# Reading a Nanobody Interface on a Sorting Domain

The target is the T9SS type A sorting domain-containing protein from Flavobacteriaceae. Domains of this family mark bacterial proteins for export by the type IX secretion system. The binder is a nanobody, whose three CDR loops supply most of its contacts. Structures and effects alike are computed: each reported effect rests on how a predicted model rates the interface, and nothing here is measured.

Target sequence: MKILYLTAFLLVSLWSYGQEKPTAETGPSQEIPNFKLYPNPAYSDVVYITSDYNDTKIITVYDVLGEVVLRDRISTNSLNISRLVPGVYVLQVKERHKSMTRKLVVK

Starting nanobody: QVQLVESGGGSVQAGGSLRLSCAASGSTSNIVAMGWFRQAPGKEREGVAALKVILGIPYYANSVKGRFTVSLDNAKNTVYLQMNSLKPEDTALYYCAAGVEVVKNPLLPKNYSYWGQGTQVTVSA

Modelled complex:
Amino acid sequence: MKILYLTAFLLVSLWSYGQEKPTAETGPSQEIPNFKLYPNPAYSDVVYITSDYNDTKIITVYDVLGEVVLRDRISTNSLNISRLVPGVYVLQVKERHKSMTRKLVVK
Amino acid sequence: QVQLVESGGGSVQAGGSLRLSCAASGSTSNIVAMGWFRQAPGKEREGVAALKVILGIPYYANSVKGRFTVSLDNAKNTVYLQMNSLKPEDTALYYCAAGVEVVKNPLLPKNYSYWGQGTQVTVSA
Repeated sequence: MKILYLTAFLLVSLWSYGQEKPTAETGPSQEIPNFKLYPNPAYSDVVYITSDYNDTKIITVYDVLGEVVLRDRISTNSLNISRLVPGVYVLQVKERHKSMTRKLVVK
Repeated sequence: QVQLVESGGGSVQAGGSLRLSCAASGSTSNIVAMGWFRQAPGKEREGVAALKVILGIPYYANSVKGRFTVSLDNAKNTVYLQMNSLKPEDTALYYCAAGVEVVKNPLLPKNYSYWGQGTQVTVSA
């Protein structure tokens, strides 16, 4: 009877101990597939942002200090950058819960 | 979904040098900052050096300026901390961290989402 309880306890412990290999992360990539930003450098008031989704995009542009200097929501592939003075920026794009971050050079 | 593995810690005499490495793996394309932090016993974790990786801008705590250099090898997804002219006050557990949010001050621990386990640095007098 004591041996049976010890055996049952060990089997229960092995079940608990061996059960939880966390499922490997099988979710989709965090990256926006086939992401493109052009032209870069930008010489005019518009840049184009495309992807395999070509869906609504949330755009945030930061200056070299990390200050937000442009926010936009685009349902086309064109971003109006006429408010940006010449300089170097960090452009972040969110689309379908995925994101991409790029250097943007405005000339 | 980012894993960070530090290496290169150890014991050295004051005035010596060490080079820490932090290899990043997993979903690294959204990383916008990588930083080195340290914690001595009984003290708060503090920023040592960091790199805003998109524009390549380094930041240093005042206590390490001129002695420490942060750098990145993009091909290896590895950030380095070159520590020269080490002092006993530099003794701490050094952590690598990675951030996915653009921030103004990359030396603040609260701005980082992913952390390594740390590597011990001990500097004897």

Residues are numbered sequentially along each chain, not by an antibody scheme.

The target's site combines strands and loops. Its strands offer a nonpolar patch, V88 and V90, with V64 in the loop beside it, bordered by the positive K103 and the aromatic Y62. Its loops add two acidic residues, E31 and E67. In the starting model, the nanobody's I54 and L55 (CDR2) cover the valines, V32 (CDR1) rests on T101, and V102 (CDR3) meets Y62. The binder's S29 hydrogen-bonds to E31, and its K104 forms a salt bridge with E67. This starting design is the first template.

## N30->M + I54->T + V102->W + K104->E

These mutations span all three CDRs. N30 only grazes the target's Q30, S99 and M100. I54 lies against V90, T101 and K103, V102 against Y62, and K104 pairs with E67.

Relative to the template, the combination makes the nanobody a much poorer binder, by prediction. The model no longer places it reliably, so no new contacts can be read. One likely contributor is K104->E, which sets a negative charge facing the target's negative E67. The template is unchanged.

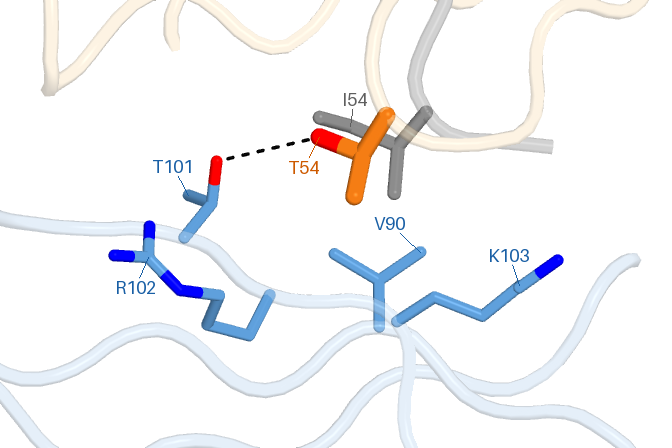
Close-up of I54->T, with the old side chain in gray, the new one in orange and the target's V90, T101, R102 and K103 in blue. Each close-up shows one of several predicted models, with close polar atoms joined by dashes; the text counts only contacts that most of the models share.

## S113->A

S113 lies at the far end of CDR3 and has no lasting contact with the target. The mutation removes a small polar group.

For this binder, S113->A is predicted to help binding. A113 does not touch the target either, so the contacts leave the gain unexplained. The mutation is carried forward into the template.

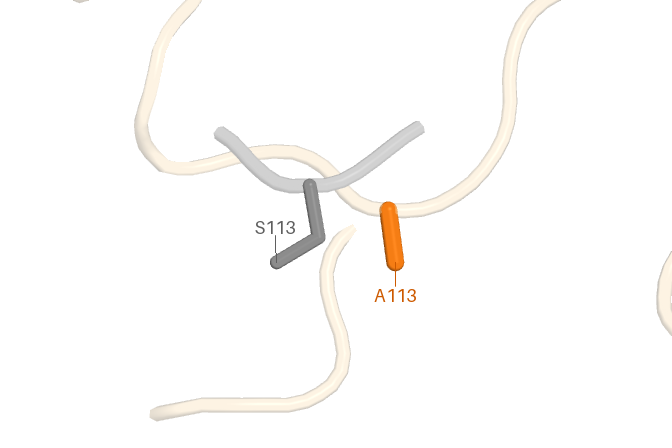
Close-up of S113->A; no target residue is close enough to be drawn.

## P106->D

P106 is also in CDR3, away from any lasting target contact. Aspartate replaces a nonpolar side chain with a negatively charged one.

With P106->D, the nanobody may well bind the target less avidly, the model suggests. D106 makes no lasting contact, but the whole pose moves. The new charge may unsettle the loop, though the contacts do not show how. The template stays as it was.

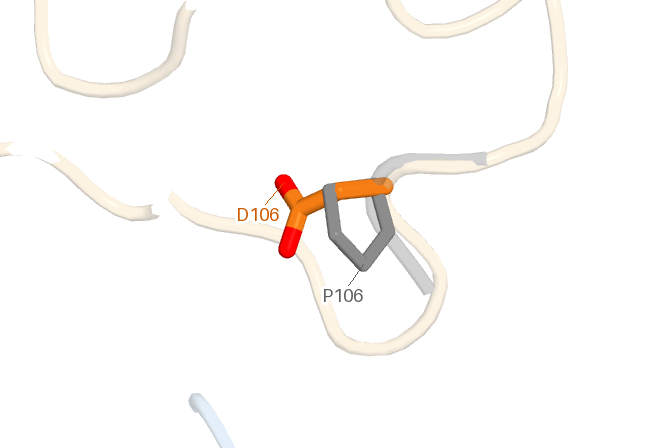
Close-up of P106->D, the old binder laid onto the new pose; no target residue is close enough to be drawn.

## I57->S

I57, in CDR2, lightly touches the target's V64. Serine is smaller and polar.

Relative to the template, I57->S makes the nanobody a much poorer binder, by prediction, and its placement on the target becomes unreliable. The likely reason is the loss of nonpolar bulk beside V64, although the effect is larger than so light a contact would suggest. The mutation is not adopted.

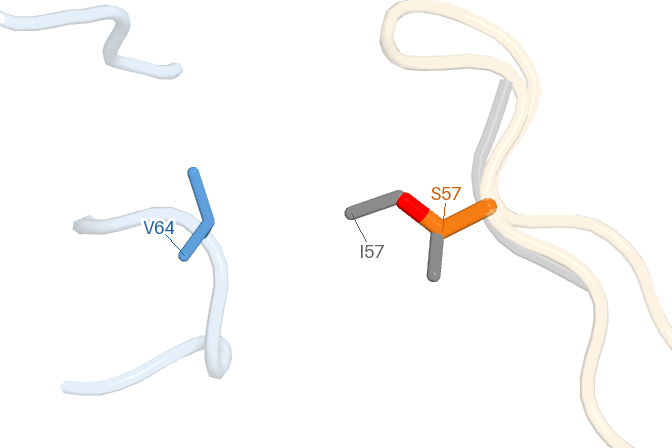
Close-up of I57->S, the variant laid onto the earlier design's pose, with the target's V64.

## E101->I

E101, in CDR3, brushes the target's Q92 and K94. Isoleucine takes away its negative charge.

For this binder, E101->I is predicted to hinder binding. The pose shifts and I101 finds no lasting target contact. A nonpolar side chain cannot offer K94 an opposite charge, which may account for the loss. The template keeps E101.

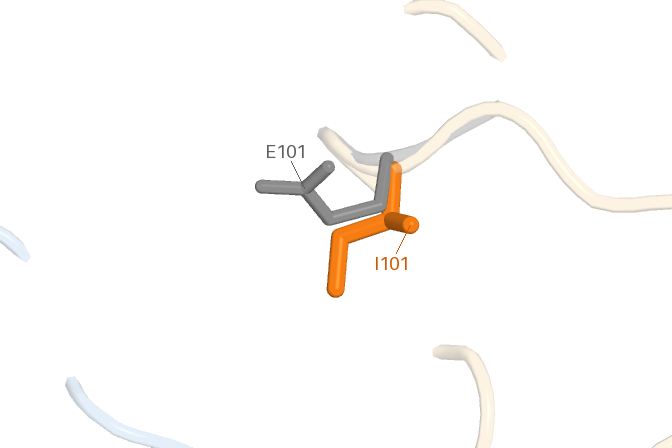
Close-up of E101->I, the old binder laid onto the new pose; no target residue is close enough to be drawn.

## S29->Q + K52->Y + I57->D + V100->L

In CDR1, the binder's S29 hydrogen-bonds to the target's E31 and rests against it. In CDR2, K52 grazes V64, L65 and G66, while I57 touches V64. In CDR3, V100 skims Q92.

With these mutations, the nanobody may well bind the target far less avidly, according to the prediction. The model finds no dependable pose, so the effects cannot be separated. I57->D puts a charge beside nonpolar V64, a plausible contributor. None of the mutations is kept.

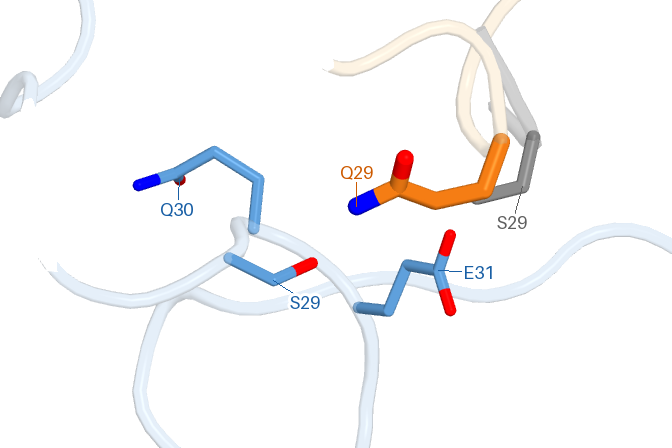
Close-up of S29->Q, the variant laid onto the earlier design's pose, with the target's S29, Q30 and E31.

## Y59->L

Y59, in CDR2, makes slight contact with the target's V64. Leucine is nonpolar but lacks the aromatic ring and hydroxyl.

Relative to the template, Y59->L makes the nanobody an equivalent binder, by prediction. L59 loses the touch on V64, and elsewhere N30's side chain gives up a hydrogen bond to the backbone of the target's Q30. The even result suggests that neither contact matters much. Y59 stays in the template.

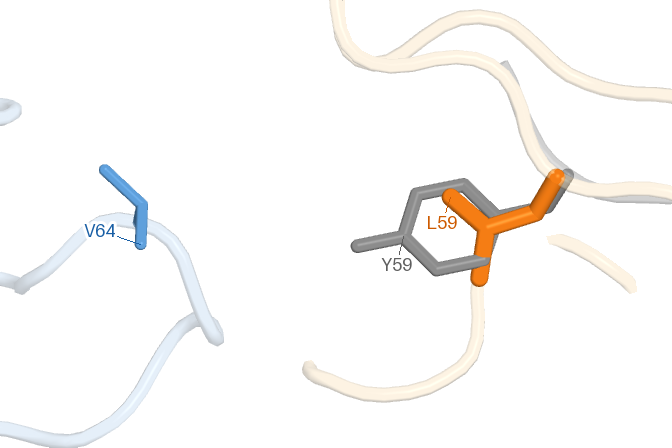
Close-up of Y59->L with the target's V64.

## S29->Y + G56->D

The binder's S29 hydrogen-bonds to E31 and rests against it. G56, in CDR2, has no lasting target contact. One mutation adds an aromatic ring, the other a negative charge.

For this binder, the pair is predicted to help binding. The pose shifts: Y29 lies against E31 without the hydrogen bond, D56 remains free of the target, and N30 loses its side-chain bond to the backbone of Q30. These contacts do not explain the gain, and neither mutation can claim it alone. Both enter the template.

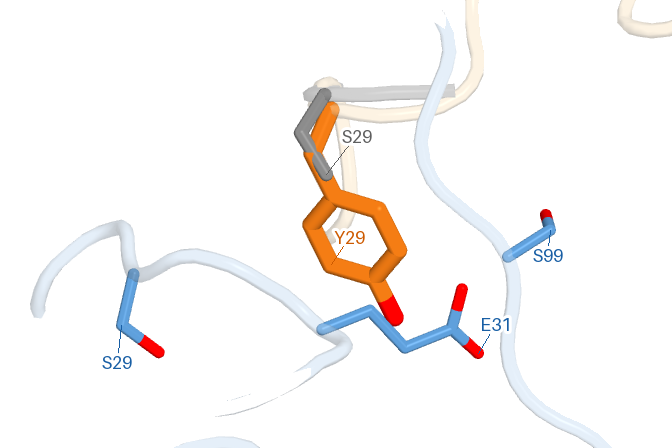
Close-up of S29->Y, the old binder laid onto the new pose, with the target's S29, E31 and S99.

## S27->T + Y29->K + K52->S + I57->F

S27, in CDR1, has no lasting contact, while Y29 rests on E31. In CDR2, K52 grazes V64, L65 and G66, and I57 touches V64.

With this set, the nanobody may well bind the target less avidly, the model suggests. K29 does form a salt bridge with E31, I54 reaches R102, and Y59's side chain hydrogen-bonds to the backbone of V64. S52 and F57, however, lose their target contacts as the pose shifts. Perhaps the new charge pairing does not repay what CDR2 gives up. The template is unchanged.

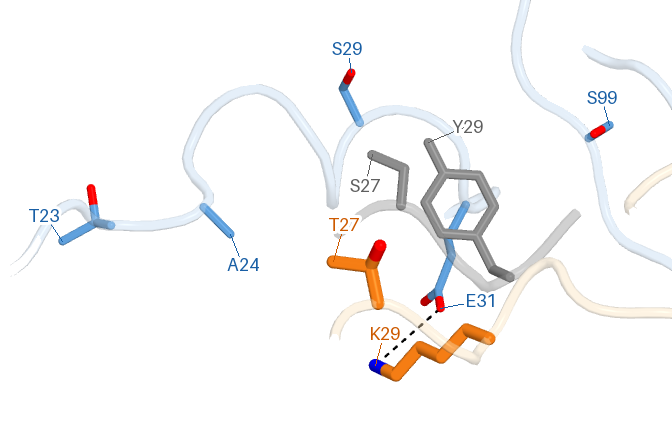
Close-up of Y29->K and S27->T with the target's T23, A24, S29, E31 and S99.

## Y29->K + V32->Q + L55->G + V102->E

Y29 lies on E31 and V32 on T101. L55 covers V64, V88, V90 and K103, and V102 rests on Y62.

Relative to the template, this variant is a much poorer binder, by prediction, and its pose is unreliable. The set strips nonpolar side chains from several contact points at once, which probably weakens the hold on the valine patch and Y62. Nothing is carried forward.

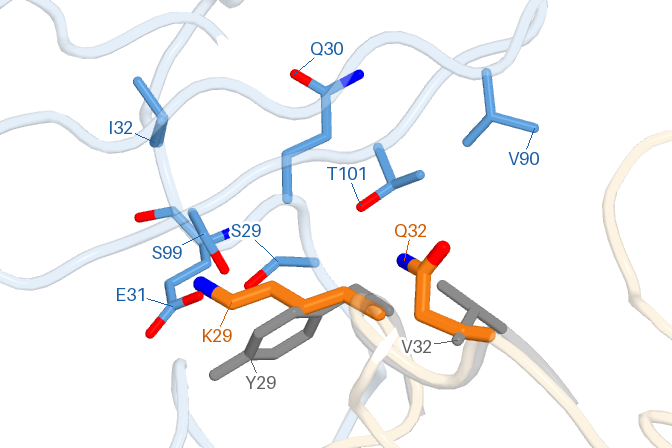
Close-up of Y29->K and V32->Q, the variant laid onto the earlier design's pose, with the target's S29, Q30, E31, I32, V90, S99 and T101.

## M34->L + V100->F

M34, in CDR1, has no lasting target contact, and V100 only skims Q92. Leucine keeps position 34 nonpolar; phenylalanine adds an aromatic ring at 100.

For this binder, the pair is predicted to be binding-neutral. The pose shifts, F100 settles against the target's S29, and N30's side chain hydrogen-bonds to the backbone of S99 and T101. Why these added contacts bring no gain is unclear. The template stays as it was.

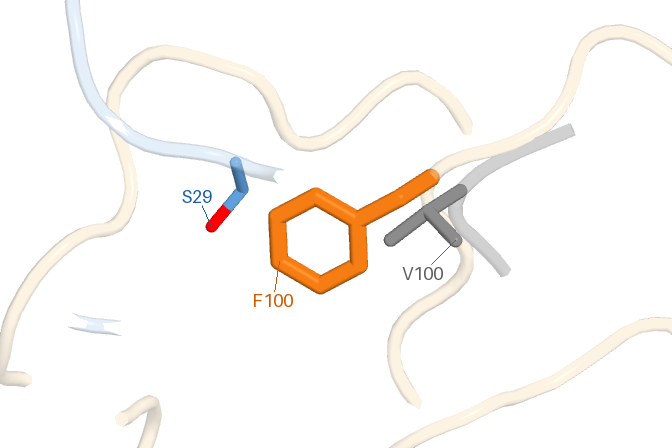
Close-up of V100->F with the target's S29.

## Y29->F + N30->W + I54->L + V102->I

Y29 rests on E31, and N30 hydrogen-bonds to S99. I54 covers V90, T101 and K103, while V102 meets Y62.

With these mutations, the nanobody may well bind the target far less avidly, by prediction, and no pose can be trusted. Three of the changes are modest in chemistry. N30->W is not: it replaces a polar side chain with a bulky aromatic one that is poorly suited to N30's bond with S99, a possible reason. The template is retained.

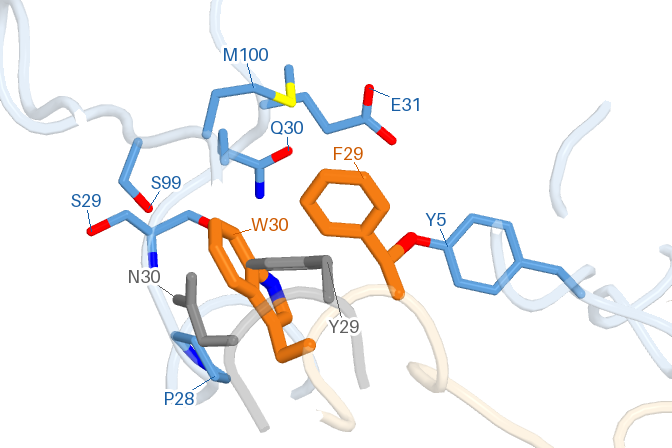
Close-up of N30->W and Y29->F with the target's Y5, P28, S29, Q30, E31, S99 and M100.

## K52->V + V102->L

K52 grazes V64, L65 and G66, and V102 lies against Y62. Valine removes a positive charge; leucine is slightly larger than the valine it replaces.

Relative to the template, the pair makes the nanobody a much poorer binder, by prediction. The pose is lost, leaving no contacts to compare. The space beside Y62 may tolerate little change in size, but K52->V could be equally responsible. Neither mutation is kept.

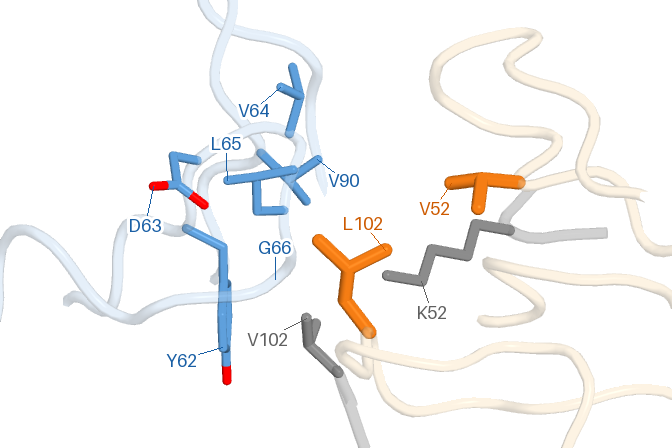
Close-up of V102->L and K52->V with the target's Y62, D63, V64, L65, G66 and V90.

## I54->T + L55->V

These CDR2 neighbors cover the nonpolar patch: I54 touches V90, T101 and K103, and L55 touches V64, V88, V90 and K103.

For this binder, the pair is predicted to hinder binding severely. T54 keeps V90 and K103 but loses T101, while V55 keeps only V64. K52's side chain gains a hydrogen bond to the backbone of V64, and I57 now rests on V64. The likely reason is that smaller side chains cover less of the patch. The template keeps I54 and L55.

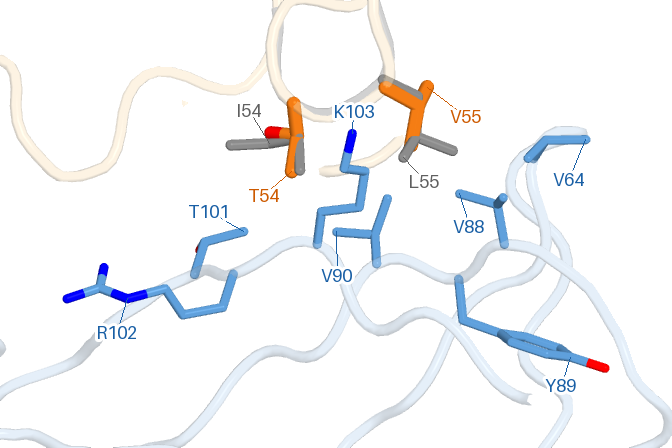
Close-up of L55->V and I54->T with the target's V64, V88, Y89, V90, T101, R102 and K103.

## Y29->R + V102->A

Y29 rests on the acidic E31, and V102 on the aromatic Y62. Arginine brings a positive charge; alanine cuts back nonpolar bulk.

With this pair, the nanobody may well bind the target far less avidly, the model suggests, and its pose cannot be relied on. Arginine's charge should suit E31, so the smaller side chain facing Y62 may be the greater cost, though the pair does not settle it. The template is unchanged.

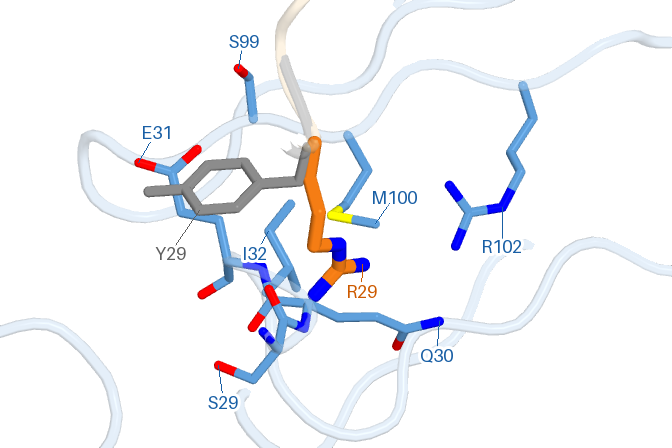
Close-up of Y29->R, the variant laid onto the earlier design's pose, with the target's S29, Q30, E31, I32, S99, M100 and R102.

## N30->Y + I57->L

N30 hydrogen-bonds to S99, and I57 lightly touches V64. Tyrosine is far larger than asparagine, whereas leucine is close to isoleucine in character.

Relative to the template, the pair makes the nanobody a poorer binder, by prediction. The pose shifts, Y30 has no lasting target contact, and L57 still just reaches V64. Losing N30's polar contact with S99 is a plausible reason. Neither mutation is adopted.

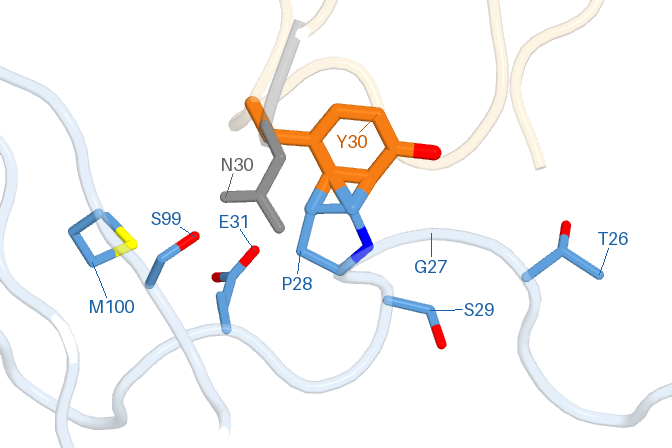
Close-up of N30->Y with the target's T26, G27, P28, S29, E31, S99 and M100.

## S27->I + Y29->D + L55->R + Y59->A

S27 has no lasting contact, and Y29 rests on E31. L55 covers V64, V88, V90 and K103, while Y59 grazes V64.

For this binder, the set is predicted to hinder binding severely, with no reliable pose. Two charge clashes are likely contributors: D29 would face the negative E31, and R55 would sit near the positive K103. The template stands.

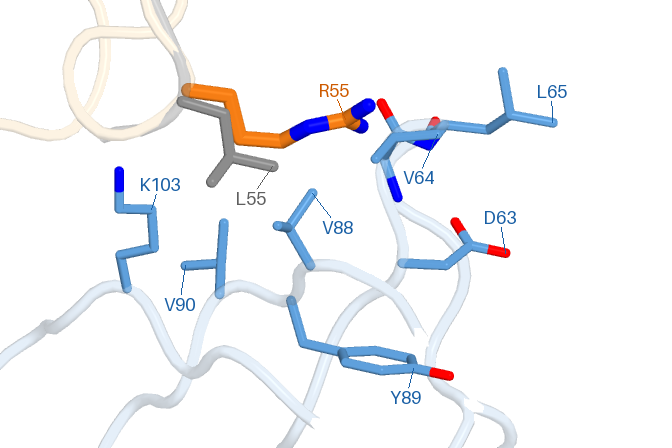
Close-up of L55->R, the variant laid onto the earlier design's pose, with the target's D63, V64, L65, V88, Y89, V90 and K103.

## Y29->S + M34->L + V100->F + K104->T

Y29 rests on E31, M34 has no lasting contact, V100 skims Q92, and K104 forms a salt bridge with E67. Serine restores the starting residue at position 29.

With this set, the nanobody may well bind the target more avidly, by prediction. S29 hydrogen-bonds to E31 again, F100 lies against the target's P28 and S29, and T104 touches G66 and E67 without the salt bridge. N30's side chain also bonds to the backbone of S99. Since M34->L + V100->F alone is neutral on the same template, the gain appears to need Y29->S, K104->T or both. All four mutations are carried forward.

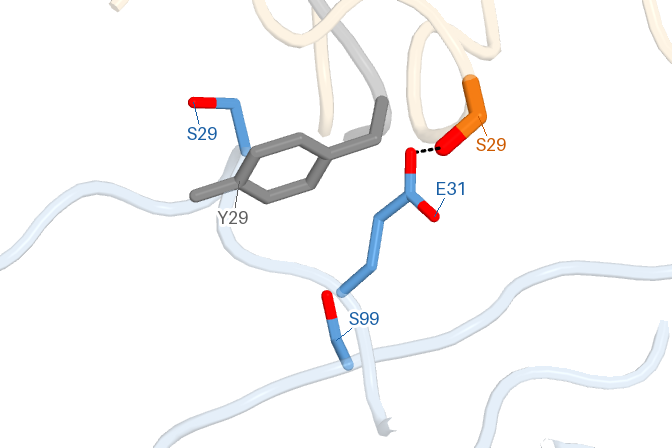
Close-up of Y29->S with the target's S29, E31 and S99.

## L55->F + F100->W

L55 covers V64, V88, V90 and K103, and F100 rests on P28 and S29. Both mutations enlarge a nonpolar side chain.

Relative to the template, the pair makes the nanobody a poorer binder, by prediction. F55 reaches D63 and Y89 but leaves K103. W100 touches G27 and P28, and its backbone hydrogen-bonds to Q92. N30, K52 and V102 also gain contacts, yet V32 and I54 let go of T101, and T104 of G66. The added bulk may disturb neighbors that already fit. The template remains.

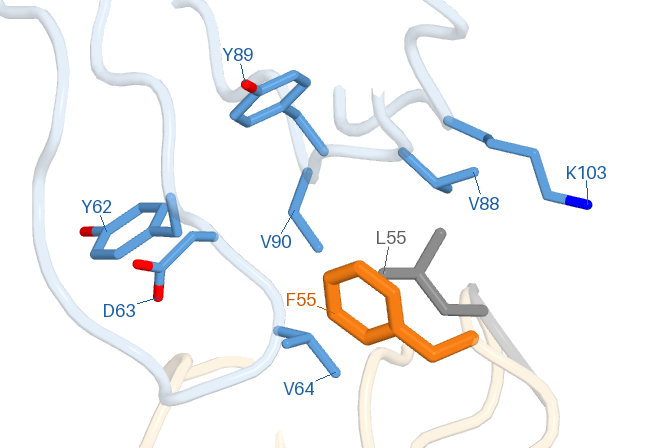
Close-up of L55->F with the target's Y62, D63, V64, V88, Y89, V90 and K103.

## The best design

The best design is the template carrying G56->D, M34->L, V100->F, K104->T and S113->A relative to the start, with serine at position 29. It is predicted to bind far better than the starting nanobody, and its modelled interface is moderately confident.

Final nanobody: QVQLVESGGGSVQAGGSLRLSCAASGSTSNIVALGWFRQAPGKEREGVAALKVILDIPYYANSVKGRFTVSLDNAKNTVYLQMNSLKPEDTALYYCAAGFEVVTNPLLPKNYAYWGQGTQVTVSA

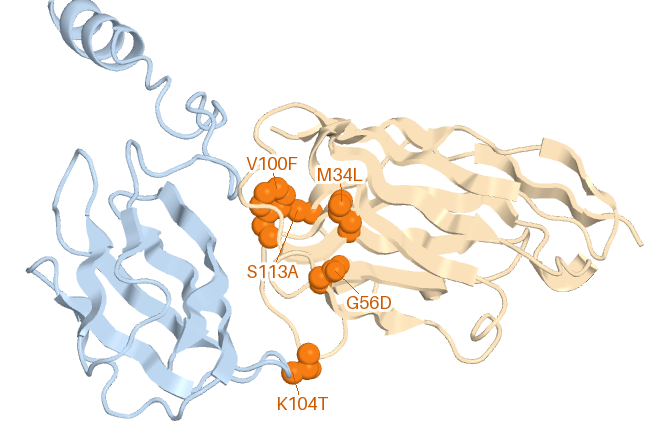
The whole final complex, with the target in pale blue, the binder in pale orange and the side chains that differ from the start as orange spheres.

## What this target wants from a binder

The predictions favor a nonpolar center. I54 and L55 should stay medium-sized and nonpolar to cover V64, V88 and V90; smaller, charged or bulkier replacements all appear in weaker variants, though always alongside other mutations. I57 belongs to the same group, and its change to serine is costly by itself.

V102, facing Y62, is best left as valine. Every variant that alters it is predicted to be much weaker, but none tests it alone.

At the rim, the predictions favor small polar side chains. N30 bonds to S99, and larger or nonpolar substitutes accompany losses. Serine at 29 suits E31; tyrosine also appears in an improved variant, while lysine's salt bridge does not rescue its set. At 104, threonine works within an improved set, so the salt bridge to E67 seems dispensable, but a negative charge there is a poor prospect. Phenylalanine at 100 fits beside P28 and S29, with its own share of the gain unresolved.

Residues without direct contact still matter: S113->A helps and P106->D hurts, each on its own. The designs to avoid are those that put polar or charged groups on the valine patch, set like charges against E31, E67 or K103, or enlarge side chains that already fit.